Target, a YybH family protein from Bacilli: MSNKYKNLDILEDYIMRINTHDFKQVNEILTKKSLFIFTDQICSTPNEIQNYFENAWIEIRDEVYAANEVRLLFEDNHTKVYTYIYEYSGYDCNDQYVKGKGKATNVFCKIDGSWKLVHEHLSSF

Starting nanobody: QVQLVESGGGLVQVGGSLRLSCVVSGSNFEYSIVGWYRQAPGKRREMVADIFPSGKTAYAGSVKGRFTISRDNAKKTSYLQMNNVKPEDTGVYYCRLVTSQFYWGQGTQVTVSS

Structure prediction before any mutation:
Amino acid sequence: MSNKYKNLDILEDYIMRINTHDFKQVNEILTKKSLFIFTDQICSTPNEIQNYFENAWIEIRDEVYAANEVRLLFEDNHTKVYTYIYEYSGYDCNDQYVKGKGKATNVFCKIDGSWKLVHEHLSSF
Amino acid sequence: QVQLVESGGGLVQVGGSLRLSCVVSGSNFEYSIVGWYRQAPGKRREMVADIFPSGKTAYAGSVKGRFTISRDNAKKTSYLQMNNVKPEDTGVYYCRLVTSQFYWGQGTQVTVSS
């Protein structure tokens, strides 16, 4: 459990961690079984997930990531399911300002008293 | 409810300086990205600067070395120090806050005259 973000809603916490551009921050809310289906790759191991995030931050420098049109589809004491439109912006390798968006589903589970992101599914429009 | 209020805009001579302020209420400011964007007449809104919770900054190439973004978490305020201004810096300057989502201020006009 991260002391840095403990008073935030778990989706807001996750987005804030992404915007640190430090995978250690994101990894604090993942499990060994967390599964990410990105638009172009499935990442099912911690190393694959780490490499994907770190490569993304290299490809889009100073990335700003946000969630719009957030819907809480399901919530109980141990599970939260969100969908949202993700948006990002930053600078590519040519220093051109770029933006993109897509659709996201996140599944969070409370494990040993801590909320963890167990699944992310991204798709294109 | 999140509110962003910009101030400090106005008329400034070419080569001069101006400081914009953005006061934020109703959010977890200290964990947010704060940024400044601008829109010149007939153009799209463009990024000027962002400051991350860590204090890391990012600038558009056209303002690098002339503008400085900063934040004061205790006052929930971001500042944009504009130095050595040019005619192309004329436009409406908007404060943006990023929590999990985007929030925008109303904008403050900056006009650079020779």
């Amino acid at each position: 459990m991260s002391n840095k973000y403990k008073n935030l809603d778990i989706l807001e916490d996750y987005i804030m961690r992404i915007n640190t551009h430090d995978f250690k921050q994101v990894n604090e809310i993942l499990t060994k079984k967390s599964l990410f289906i990105f638009t172009d790759q499935i990442c099912s191991t911690p190393n694959e997930i780490q490499n994907y995030f770190e490569n993304a931050w290299i490809e889009i420098r100073d990335e700003v990531y946000a969630a719009n049109e957030v819907r809480l589809l399901f919530e109980d004491n141990h599970t939260k399911v969100y969908t949202y439109i993700y948006e990002y912006s930053g600078y590519d390798c040519n220093d051109q300002y770029v933006k993109g968006k897509g659709k996201a589903t996140n599944v969070f589970c409370k494990i040993d008293g801590s909320w963890k992101l167990v699944h992310e599914h991204l798709s294109s429009f | 409810q999140v509110q962003l209020v910009e101030s400090g805009g106005g008329l400034v001579q070419v080569g001069g300086s101006l400081r914009l302020s953005c006061v934020v209420s109703g959010s977890n400011f200290e964990y947010s990205i704060v940024g400044w964007y601008r829109q010149a007449p007939g153009k799209r809104r463009e990024m000027v600067a962002d400051i991350f919770p860590s204090g890391k900054t990012a600038y558009a190439g056209s303002v690098k070395g002339r503008f400085t973004i900063s934040r004061d978490n205790a006052k929930k305020t971001s500042y944009l120090q504009m130095n050595n201004v040019k005619p192309e810096d004329t436009g409406v300057y908007y404060c943006r806050l990023v929590t999990s989502q985007f929030y925008w201020g109303q904008g403050t006009q900056v006009t650079v005259s020779s």

The site spanned a helical stretch of the target (E12 to T20), a strand (V64 to N68) and neighbouring residues, including Y5, L8, H21 and D62. All three nanobody CDR loops contacted it, while framework residues Y37 and M47 met target Y97. Numbering is sequential along each chain and follows no antibody scheme. All structures and binding outcomes described here were computed rather than measured.

## Trial 1: A58S

In CDR2, A58 rested against target D62. Its swap to serine came out ahead in the prediction and became the incumbent, the design on which the next trial was built. S58 kept the contact and added a hydrogen bond to D62, suggesting that a small donor suited this acidic neighbour.

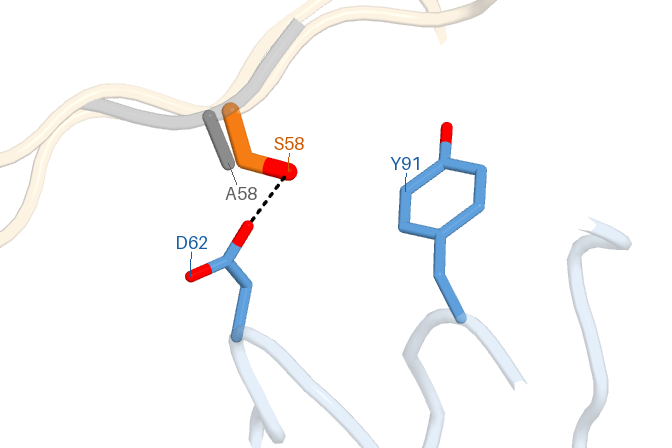
A58S beside target D62 and Y91, with the old side chain gray, the new one orange and target residues blue. Each close-up shows one of several predicted models, with close polar atoms joined by dashes; the text follows the consensus of the predictions, so the two can differ.

## Trial 2: I33V and S100A

I33 in CDR1 touched target N19 and V64, while S100 in CDR3 lay against target E12 and I15 and shared a backbone hydrogen bond with A67. With valine and alanine in their places, predicted affinity increased, and both were kept. The contacts were unchanged. Smaller side chains may have fitted more comfortably, but neither swap could be credited alone.

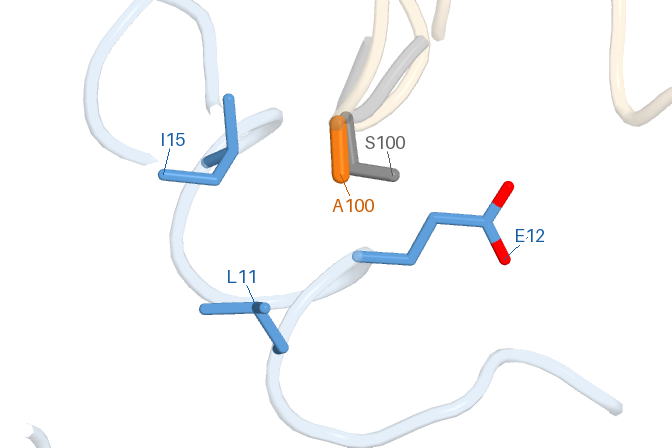
S100A with target L11, E12 and I15.

## Trial 3: Y31D and T57I

Before these swaps, Y31 in CDR1 leaned on target Y5 and M16, and T57 in CDR2 grazed target D62. The variant was a poorer predicted binder and was dropped. D31 retained both partners and binder N28 reached target M16, but I57 made no lasting contact. A carboxylate near the acidic target helix may have been unfavourable, although T57I could also have contributed.

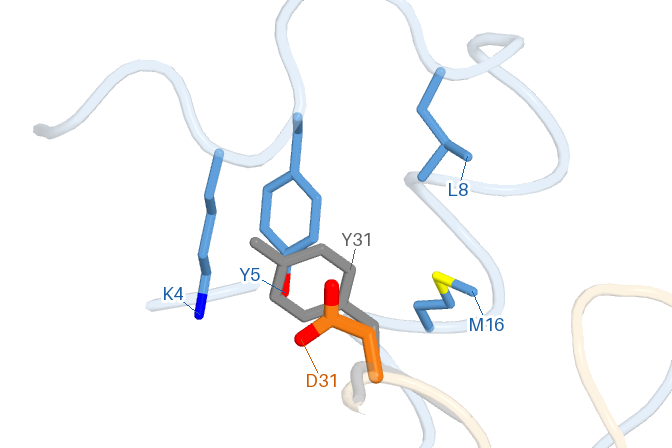
Y31D with target K4, Y5, L8 and M16.

## Trial 4: V33I and V98Y

Both binder valines touched target V64, and V33 also met target N19. Replacing them with isoleucine and tyrosine left the design far behind the incumbent in the prediction. No reliable pose emerged, so new contacts could not be assigned. Crowding by the tyrosine in CDR3 was plausible, but could not be separated from the effect of I33.

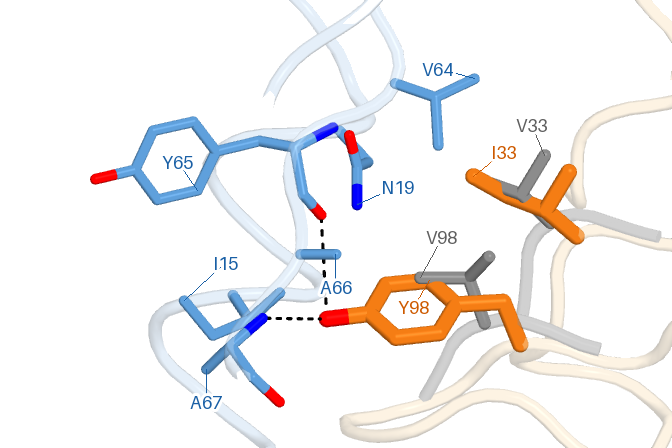
V98Y and V33I with target I15, N19 and V64 to A67.

## Trial 5: R96F

R96 in CDR3 only brushed target V64. Predicted affinity decreased with phenylalanine, so arginine stayed. F96 found no steady partner, binder K56 lost a hydrogen bond to target H21, and binder F102 left target E87. The arginine may therefore have helped indirectly, by positioning the loops.

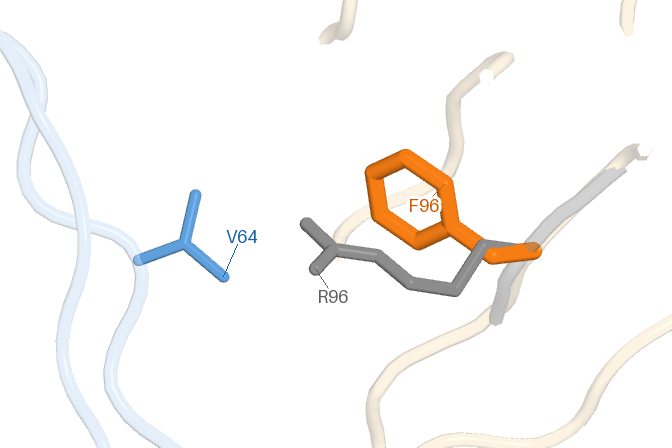
R96F with target V64.

## Trial 6: Y31E

Glutamate replaced binder Y31, which sat against target Y5 and M16. This swap was predicted to be damaging and was discarded. E31 hydrogen-bonded to Y5 and still touched M16, and a backbone hydrogen bond linked binder Y59 to target Y91. These gains apparently did not offset the cost of placing an acid near target E12 and D13.

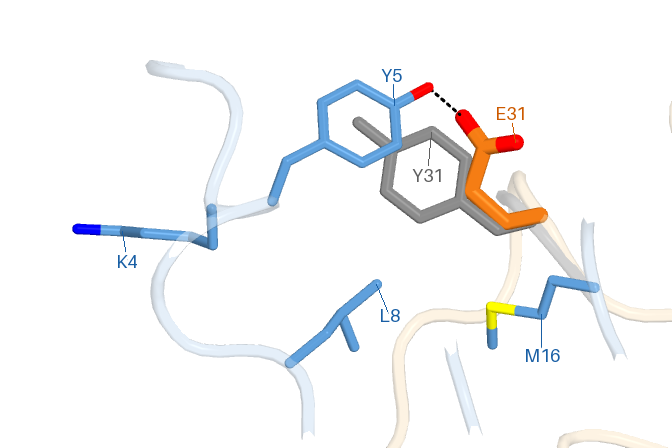
Y31E with target K4, Y5, L8 and M16.

## Trial 7: F52Y

F52 in CDR2 nestled among target H21, D62, E63 and V64. Tyrosine added just a hydroxyl, yet gave a far poorer predicted binder, and F52 was retained. Y52 touched H21 and V64 and hydrogen-bonded to the D62 backbone, but the E63 contact disappeared, as did the bond from binder K56 to target H21. Accommodating the hydroxyl probably disturbed a closely fitted patch.

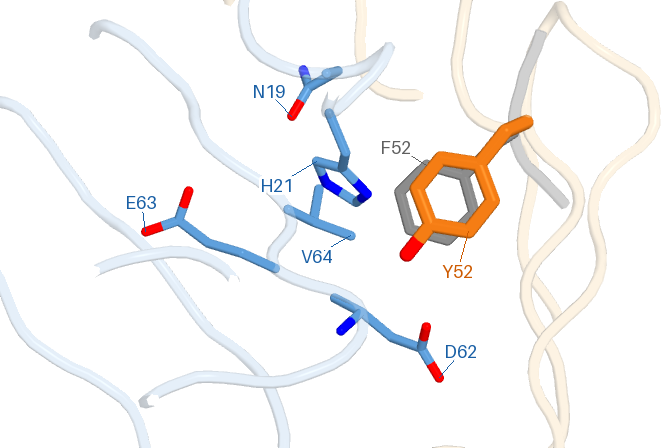
F52Y with target N19, H21, D62, E63 and V64.

## Trial 8: T99V

T99 in CDR3 contacted target E12 and M16. The similarly shaped valine was predicted to be tolerated, without displacing the incumbent. V99 kept only E12, while backbone hydrogen bonds joined binder Q101 and F102 to target A67 and N68, respectively. The gains and loss may have cancelled.

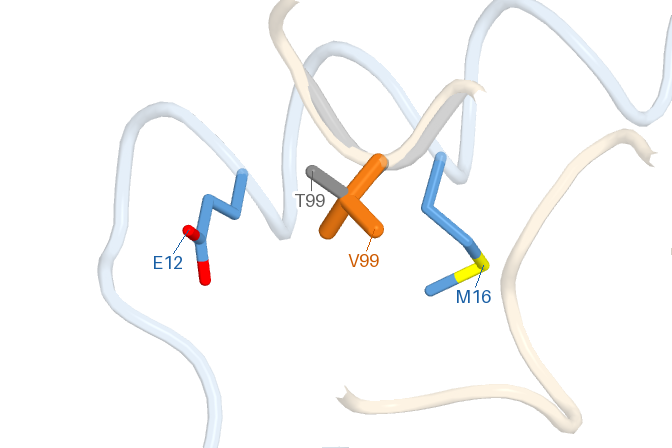
T99V with target E12 and M16.

## Trial 9: S54F

S54 in CDR2 had no stable contact with the target. Phenylalanine there was predicted to be advantageous and joined the incumbent. F54 reached target Y5 and T20, and binder P53 met target N19, although binder T99 lost its packing against target M16. The large ring likely covered surface that serine was too short to reach.

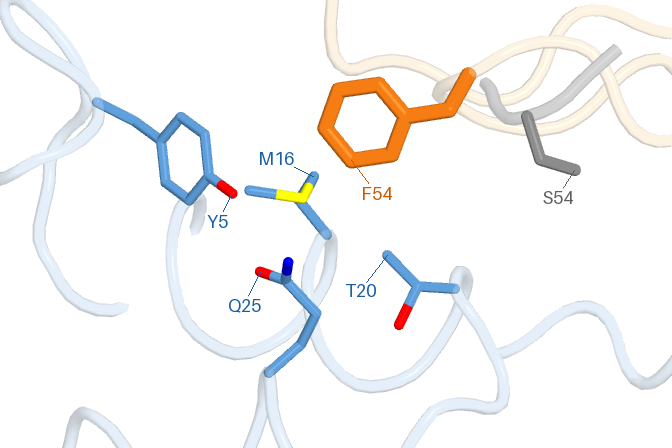
S54F with target Y5, M16, T20 and Q25.

## Trial 10: D50Y

D50 in CDR2 made only glancing contact with target V64. With tyrosine, predicted affinity was about unchanged, and the swap was not adopted. Y50 settled against V64 and binder F102 against target N68, but these added contacts brought no evident benefit.

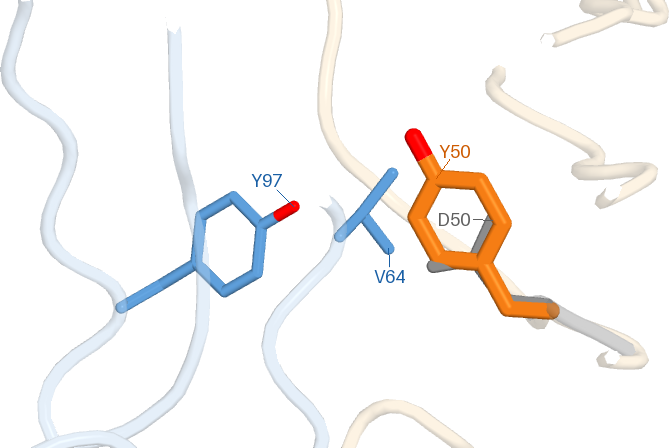
D50Y with target V64 and Y97.

## Trial 11: Y31R

Binder Y31 now touched target Y5, L8 and M16. Arginine came out level in the prediction, so tyrosine remained. R31 kept M16 and formed a salt bridge with target D13, but also approached the positive target R17. Binder T99 gained a hydrogen bond to target E12 and contact with M16, while binder P53 left target N19. The salt bridge may have compensated for lost ring packing, as an acid could not.

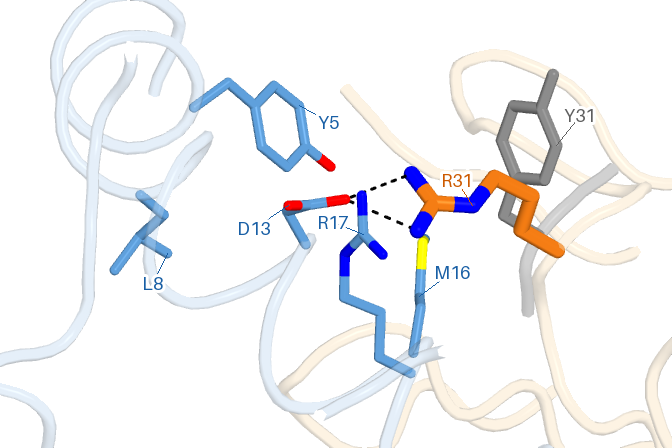
Y31R with target Y5, L8, D13, M16 and R17.

## Trial 12: T99E

In the incumbent, T99 merely skimmed target E12, I15 and M16. Glutamate was predicted to be tolerated but was not carried forward. E99 lay near the like-charged E12, and binder Q101 lost target V70. New hydrogen bonds involving backbone atoms, from binder N28, Q101 and F102 to target N7, A67 and N68 respectively, perhaps balanced those costs.

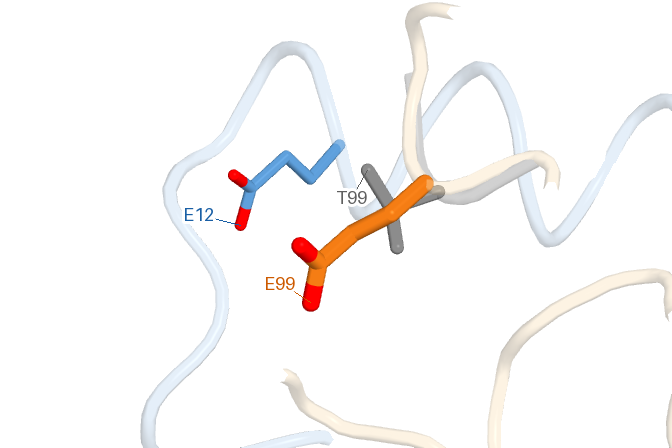
T99E with target E12.

## Trial 13: V33I and A100S

These swaps restored two starting residues. Binder V33 touched target N19 and V64, and binder A100 met target E12, I15 and the A67 backbone. Predicted affinity decreased sharply, and the incumbent stood. Both positions kept their partners and binder Y31 gained target K4, but binder P53, V98 and Q101 lost target N19, A66 and V70, respectively. The slightly larger pair may have pushed neighbouring residues out of contact.

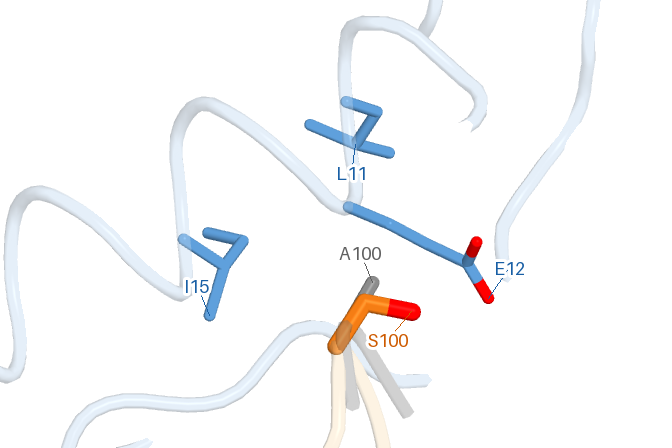
A100S with target L11, E12 and I15.

## Trial 14: V98A

Binder V98 rested on target A66. Trimmed to alanine, the design came out behind in the prediction and was set aside. A98 scarcely reached target V64, and although binder F102 gained that partner, binder P53 and Q101 lost target N19 and V70. Valine's branches probably filled space against the strand that alanine left empty.

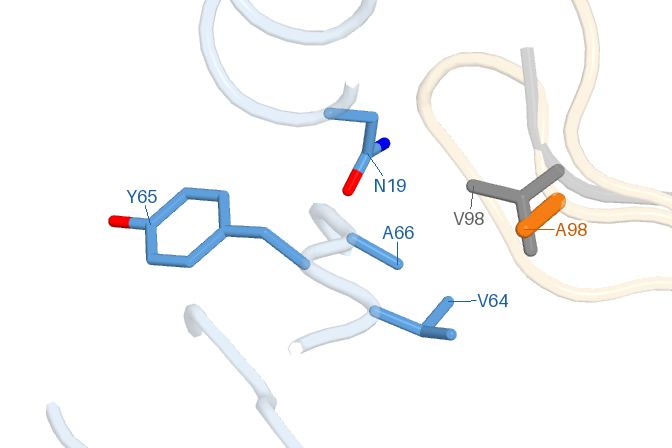
V98A with target N19, V64, Y65 and A66.

## Trial 15: Q101L

Q101 in CDR3 lay against target V70. Leucine gave neither a better nor a poorer predicted binder, and glutamine stayed. L101 touched target L8 instead, and binder T99 hydrogen-bonded to target E12. One nonpolar partner seemed to have been traded for another of similar value.

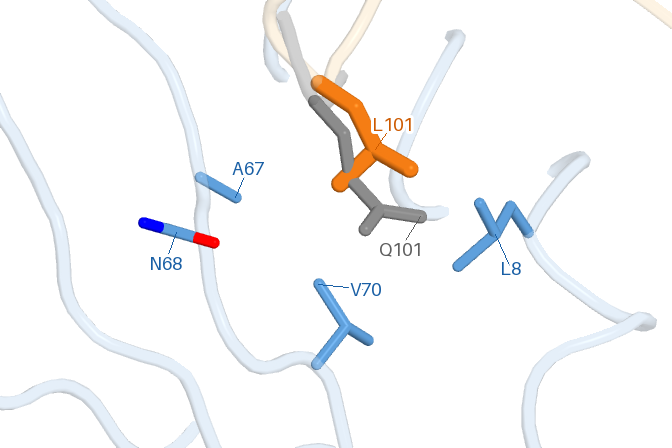
Q101L with target L8, A67, N68 and V70.

## Trial 16: Y31Q and V33D

Within CDR1, Y31 covered target Y5, L8 and M16, and V33 met target N19 and V64. Together, glutamine and aspartate were predicted to be severely damaging and were rejected. The complex could not be modelled with confidence. Burying a charge against V64 was a plausible cause, though losing the tyrosine may also have mattered.

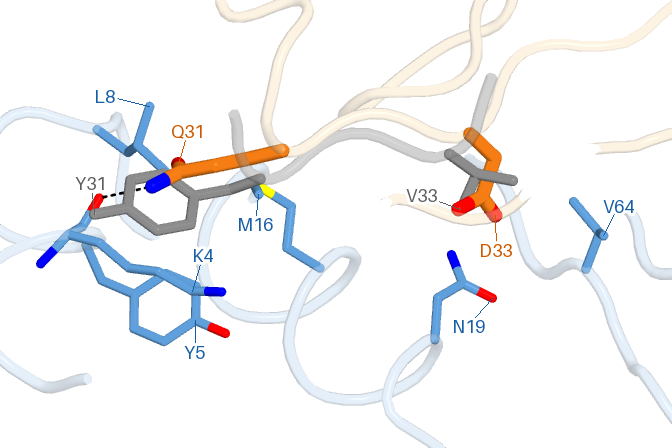
Y31Q and V33D with target Y5, L8, M16, N19 and V64.

## Trial 17: V33L

Leucine replaced binder V33 against target N19 and V64. The variant drew level in the prediction, leaving the incumbent in place. L33 kept both partners, while target M16 exchanged contact with binder Y31 for binder F54. Position 33 could thus accept a larger aliphatic residue, so size alone did not explain the results with isoleucine.

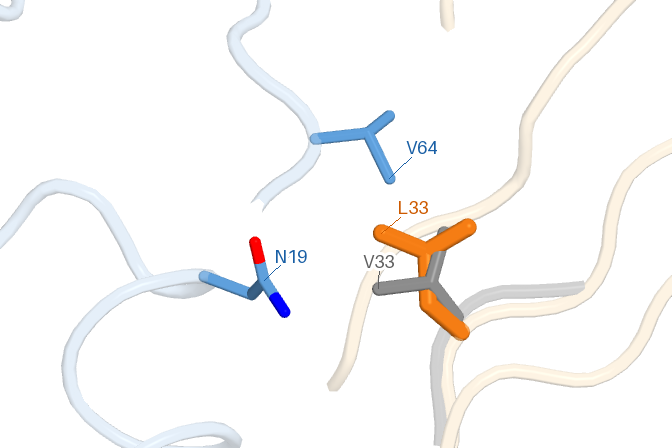
V33L with target N19 and V64.

## The resulting design

The best design carried I33V, S54F, A58S and S100A: QVQLVESGGGLVQVGGSLRLSCVVSGSNFEYSVVGWYRQAPGKRREMVADIFPFGKTSYAGSVKGRFTISRDNAKKTSYLQMNNVKPEDTGVYYCRLVTAQFYWGQGTQVTVSS

It was a far better predicted binder than the starting nanobody, and its interface was modelled with confidence.

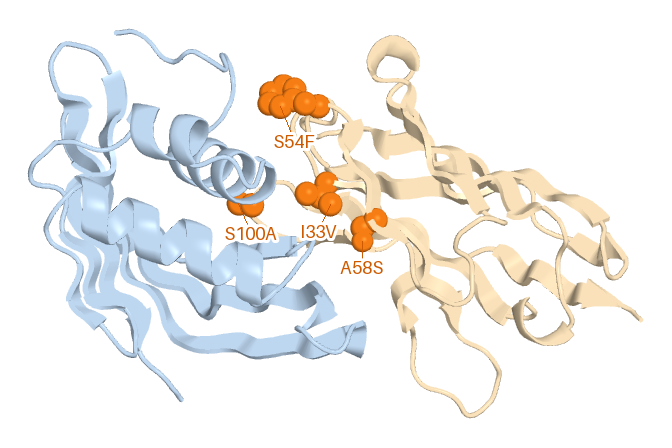
The whole final complex, with the target pale blue, the binder pale orange and side chains that differ from the start as orange spheres.

## What the predictions favoured

In CDR2, the predictions favoured phenylalanine at 52 against target H21 and D62 to V64, another at 54 reaching target Y5 and T20, and a small hydrogen-bond donor at 58 for target D62. They also favoured valine at 98 against the target strand, and the pairing of valine at 33, by target N19 and V64, with alanine at 100, by target E12 and I15. Leucine served about equally at 33, as did arginine in place of tyrosine at 31. Binder positions 50, 99 and 101 accepted the swaps tried without gain, and the framework contacts went untested.

The changes to avoid in the binder, according to the predictions, were an acid at 31, tyrosine at 52, phenylalanine at 96, alanine at 98, and I33 combined with S100. Aspartate at 33 and tyrosine at 98 were also suspect, though each was tried only alongside another swap.